Nanobody Design Against a Histidine Kinase

The target was a histidine kinase from Alphaproteobacteria.

Target sequence: MNDMVLIVEDELFVVLDLEDLVAEEGLGISAHCGTVAATMRTLDRERPQLAILDVRLPDGEVFPAADRLQEMEIPIIFHSGHANESDLRSRYPDAQICAKPSSPSRLRSAMRKAMAGNS

Starting nanobody, numbered sequentially along the chain: QVQLQESGGGLVQAGGSLRLSCAAAGRGYTISTMGWFRQAPGKEREFVGTMYLDDDTTYYADSVKGRFIISRDNAKNTVYLQMNSLKPEDTAVYYCAALSYDRDTGLGAIYWGQGTQVTVSS

All the structures and outcomes here were predicted by computation, and none was measured in an experiment.

1. The first candidate combined T33E, D102P and L107E, and it scored far below the starting design. In the nanobody's CDR1, Thr33 had rested against target Leu12. In CDR3, Leu107 had grazed the target strand around His32, while Asp102 had no lasting contact. The candidate could not be placed reliably on the target, so the cause remained open.

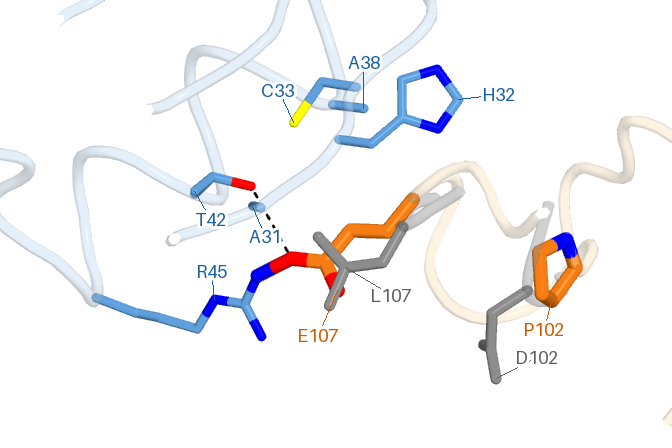
L107E and D102P near target His32, Cys33 and Thr42, with old side chains in gray, new ones in orange and target residues in blue. The close-ups each come from a single predicted structure, whose polar contacts are dashed; only those that persist from model to model count as bonds in the text.

2. T33F, Y52H and L107Y together gave a large predicted loss. Aromatic rings replaced smaller side chains beside target Leu12 and His32, and histidine replaced a CDR2 tyrosine that had brushed target Asp10. Crowding was plausible, but there was no dependable complex to check it against.

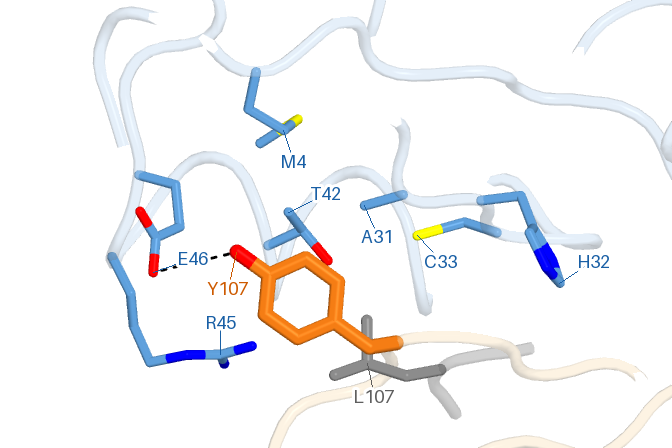
L107Y beside target Ala31, His32, Cys33 and Thr42.

3. Next came Y101W in CDR3, which underperformed the starting design in silico. Tyr101 had lain against target His32 and Gly34, whereas tryptophan met Asp10, Cys33 and Gly34. The nanobody's Leu99 also traded target His32 for Asp10. The larger ring may have drawn the loop away from useful packing on that histidine.

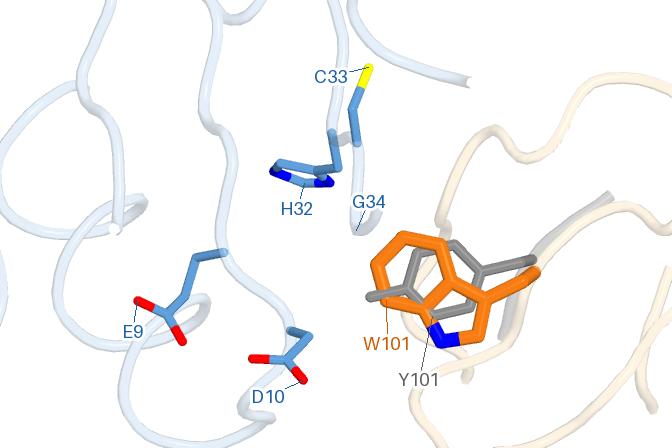
Y101W with target Asp10, His32, Cys33 and Gly34.

4. The CDR3 replacements A97H, L99F and A109P were predicted to diminish binding sharply. Leu99 had nestled among target Glu11, Leu12 and His32, with Ala97 just reaching Leu12 and Ala109 just reaching His32. No convincing binding mode emerged. Added bulk or the rigidity of proline could have been responsible.

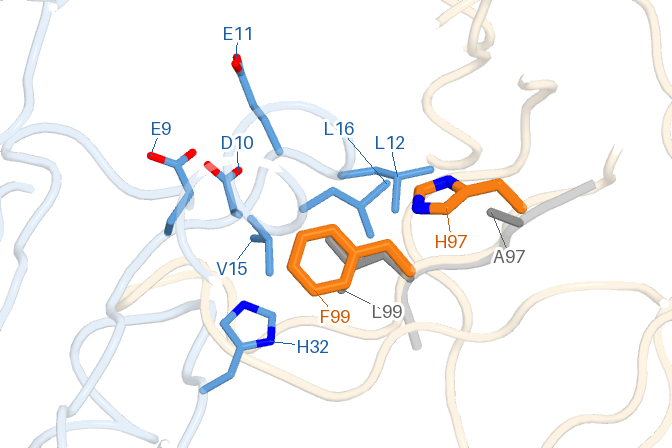
L99F and A97H laid onto the earlier design's pose, near target Glu11, Leu12 and His32.

5. A candidate with Y29L, Y52R and D56G outperformed the starting design in silico. Where Tyr52 had only skimmed target Asp10, arginine formed salt bridges with both Asp10 and Glu11, and the nanobody's Tyr59 gained packing against target Phe13. Positions 29 and 56 had no stable contact before or after. Positive charge facing an acidic loop was the likeliest explanation, although Y52R was not tried alone. All three replacements were carried forward in the best design so far.

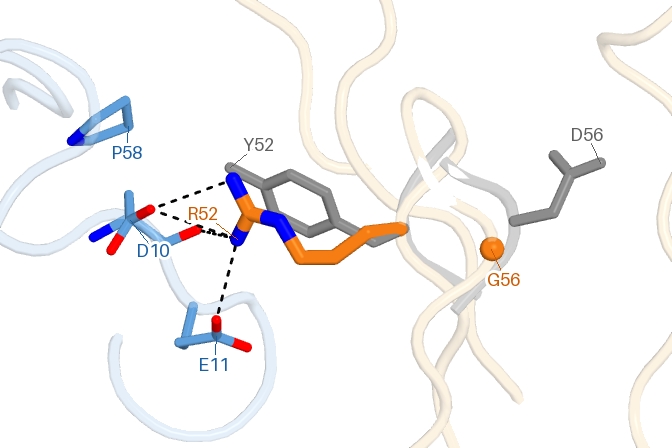
Y52R and D56G with target Asp10, Glu11 and Pro58.

6. With S100A in CDR3, the nanobody scored below the best design so far. Neither serine nor alanine made steady contact with the target, so the contacts did not explain why removing a hydroxyl mattered.

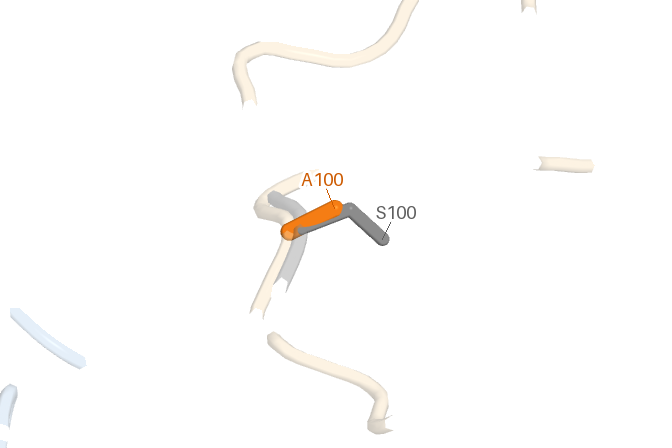
S100A, with no target residue close enough to be drawn.

7. The combination of Y101R, T105W and L107V was predicted to bind far worse. It removed the CDR3 ring lying on target His32 and Gly34, enlarged a residue whose backbone had hydrogen-bonded to target Arg41, and shortened Leu107. The modelled complex was too uncertain to tell these effects apart.

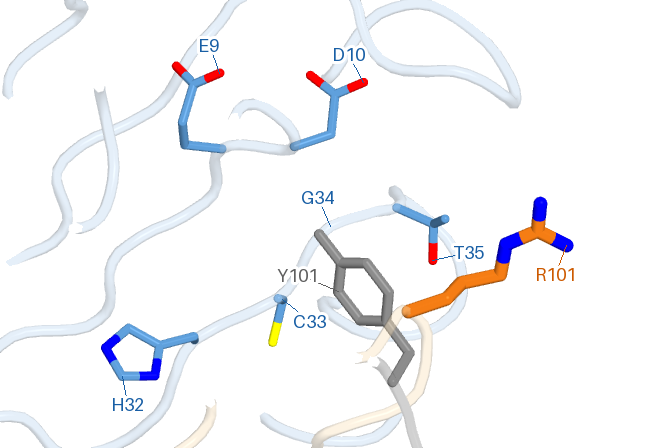
Y101R near target Asp10, His32 and Gly34.

8. G108Q alone brought a large predicted loss. This CDR3 glycine had formed a backbone-to-backbone hydrogen bond with target His32, and with glutamine the nanobody had no reliable placement. Such a close approach between main chains probably left little room for a side chain, or required backbone angles that favor glycine.

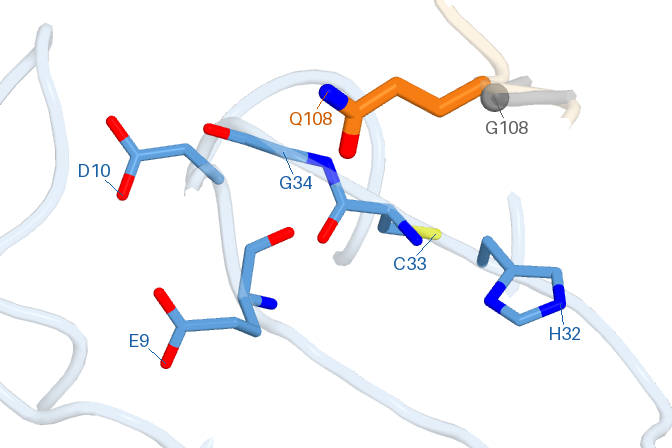
G108Q beside target His32, Cys33 and Gly34.

9. When Y59F, G106A and G108T were combined, the candidate underperformed badly in silico. Tyr59 had contacted target Phe13, Gly106 had lightly touched target Ala38 and Arg41, and Gly108 had paired with target His32. No trustworthy complex was obtained. Losing Gly108 might have been enough, though the other replacements could have contributed.

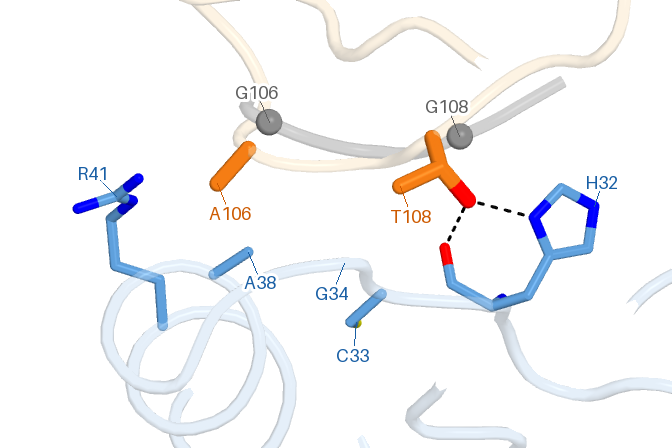
G108T and G106A with target His32, Ala38 and Arg41.

10. T33V, R52K and A97P produced a predicted loss. Val33 still leaned on target Leu12, and Pro97 grazed it as alanine had. Lys52, however, made neither of arginine's salt bridges and scarcely reached target Glu11. This suggested that arginine's reach and broad guanidinium group mattered beyond its charge, although the effect was not isolated.

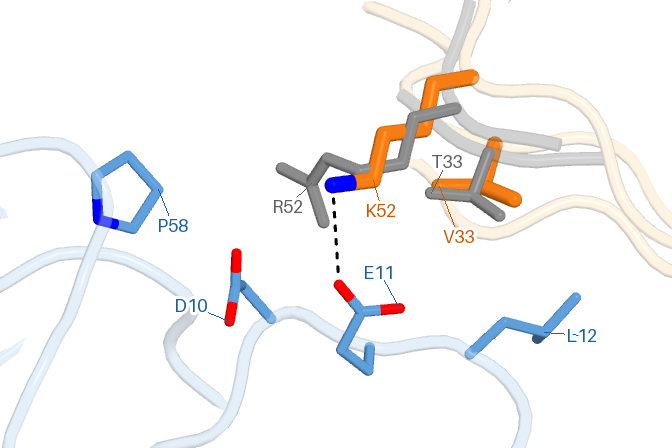
R52K and T33V near target Asp10, Glu11 and Leu12.

11. T33E by itself was predicted to boost binding, and this candidate became the best design so far. Glutamate kept the packing against target Leu12 and added a hydrogen bond to its backbone. That bond apparently outweighed the loss of the salt bridge between nanobody Arg52 and target Glu11. Recall that the first candidate also carried T33E. Its result may have come from D102P or L107E, or glutamate may have needed Arg52 in place to sit near the acidic loop.

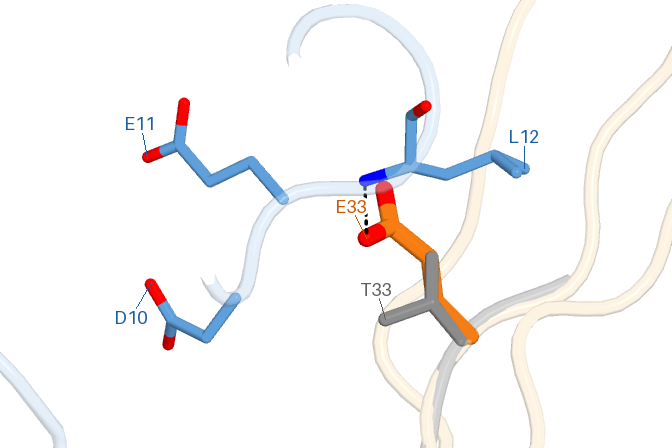
T33E with target Asp10, Glu11 and Leu12.

12. A97Y scored far below the best design so far, which now included Glu33. Ala97, at the base of CDR3, had by this point settled against target Leu12. With tyrosine there was no credible docking arrangement, perhaps because a ring could not fit a space suited to a methyl group.

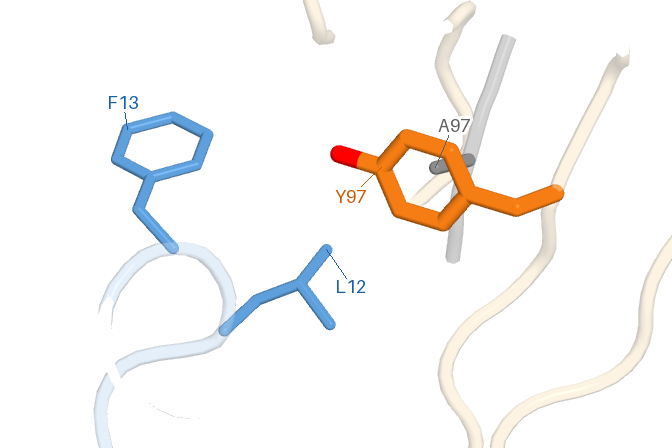
A97Y beside target Leu12 and Phe13.

13. The L99N candidate was predicted to bind worse. Leucine had packed against target Glu11 and Leu12. Asparagine kept the Leu12 contact and hydrogen-bonded to the backbone of target Asp10, while nanobody Tyr101 gained a hydrogen bond to target His32. Why did the extra bonds not pay off? Burying a polar amide means stripping away its water, and that cost, with the reduced packing, may have exceeded their value.

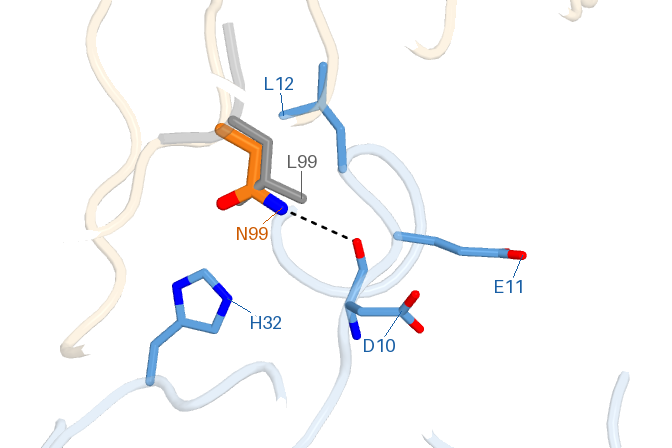
L99N among target Asp10, Glu11, Leu12 and His32.

14. For L99Y, Y101Q and L107P, the predicted loss was large. These CDR3 replacements added bulk beside target Glu11 and Leu12, removed the ring on target His32 and Gly34, and put proline next to nanobody Gly108. Any of them could have disturbed the loop, and the new contacts could not be established.

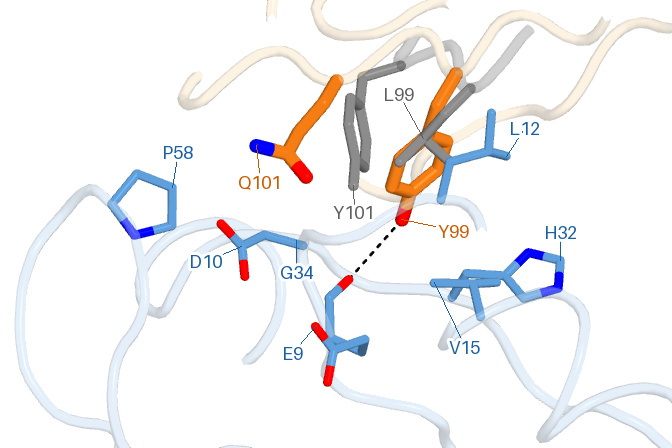
L99Y and Y101Q with target Leu12, His32 and Gly34.

15. The candidate carrying E33L, G35N and I110W greatly underperformed in silico. Leucine could not supply Glu33's side-chain hydrogen bond, and Gly35 had sat just within reach of target Leu12. Ile110 had fitted against target Leu12, Val15 and Leu16, a hydrophobic helix face where tryptophan may have been too large. Without a reliable complex, these remained possibilities.

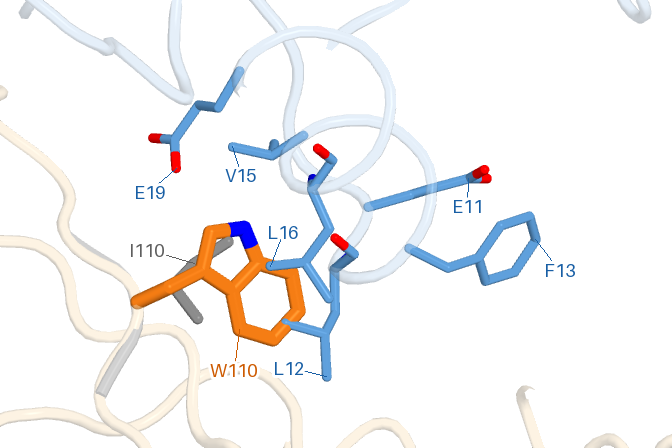
I110W laid onto the earlier design's pose, beside target Leu12, Val15 and Leu16.

16. Together, M34R, Y101W and G108S were predicted to diminish binding severely, leaving no well-defined complex. Met34 in CDR1 had hardly contacted target Leu12, and this position usually points into a nanobody's core, where charge is costly. Y101W had already been unfavorable alone, and serine replaced the glycine paired with target His32. All three were therefore suspects.

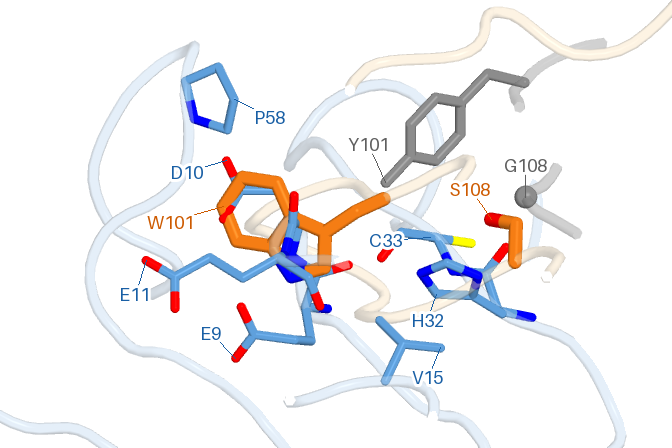
Y101W and G108S laid onto the earlier design's pose, near target Asp10, His32 and Cys33.

17. G108K scored far below the best design so far. Lysine replaced the glycine bonded to the backbone of target His32, and the nanobody's placement again became uncertain. As with glutamine, threonine and serine, the result fitted a site that tolerated side chains poorly.

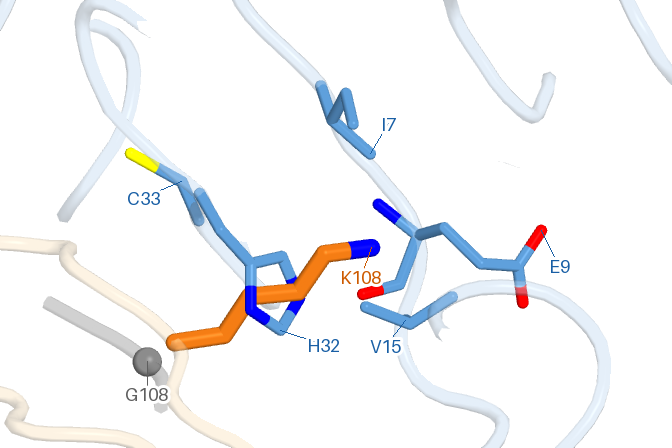
G108K laid onto the earlier design's pose, near target Glu9, Val15 and His32.

The best design overall was candidate 11, which carried Y29L, T33E, Y52R and D56G. It was predicted to bind far better than the starting nanobody, and its interface was modelled with confidence.

Final sequence: QVQLQESGGGLVQAGGSLRLSCAAAGRGLTISEMGWFRQAPGKEREFVGTMRLDDGTTYYADSVKGRFIISRDNAKNTVYLQMNSLKPEDTAVYYCAALSYDRDTGLGAIYWGQGTQVTVSS

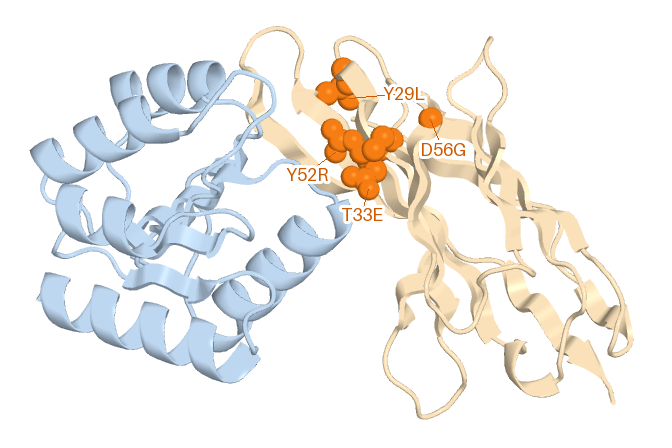
The whole final complex, with the target in pale blue, the nanobody in pale orange and the side chains changed by Y29L, T33E, Y52R and D56G as orange spheres.

So what did this target want from a binder? The predictions favored a snug hydrophobic cover for its helix. Nanobody Ala97, Leu99 and Ile110 gathered around target Leu12, while framework Phe47 met target Phe13, and framework Phe37 and Trp112 joined Ile110 on target Leu16. Around this patch, they favored well-placed polar groups: Arg52 paired with target Asp10, Glu33 bonded to the backbone of target Leu12, and the nanobody's unchanged Arg45 formed a salt bridge with target Asp20.

Along the target strand, the predictions favored keeping tyrosine at nanobody position 101 for packing and glycine at 108 for backbone pairing with His32, while the backbone of Thr105 held target Arg41. They argued against a side chain at 108, a bulky ring at 97, tryptophan at 101, a polar amide at 99 and alanine in place of Ser100. Less directly, they also disfavored lysine as a stand-in for Arg52.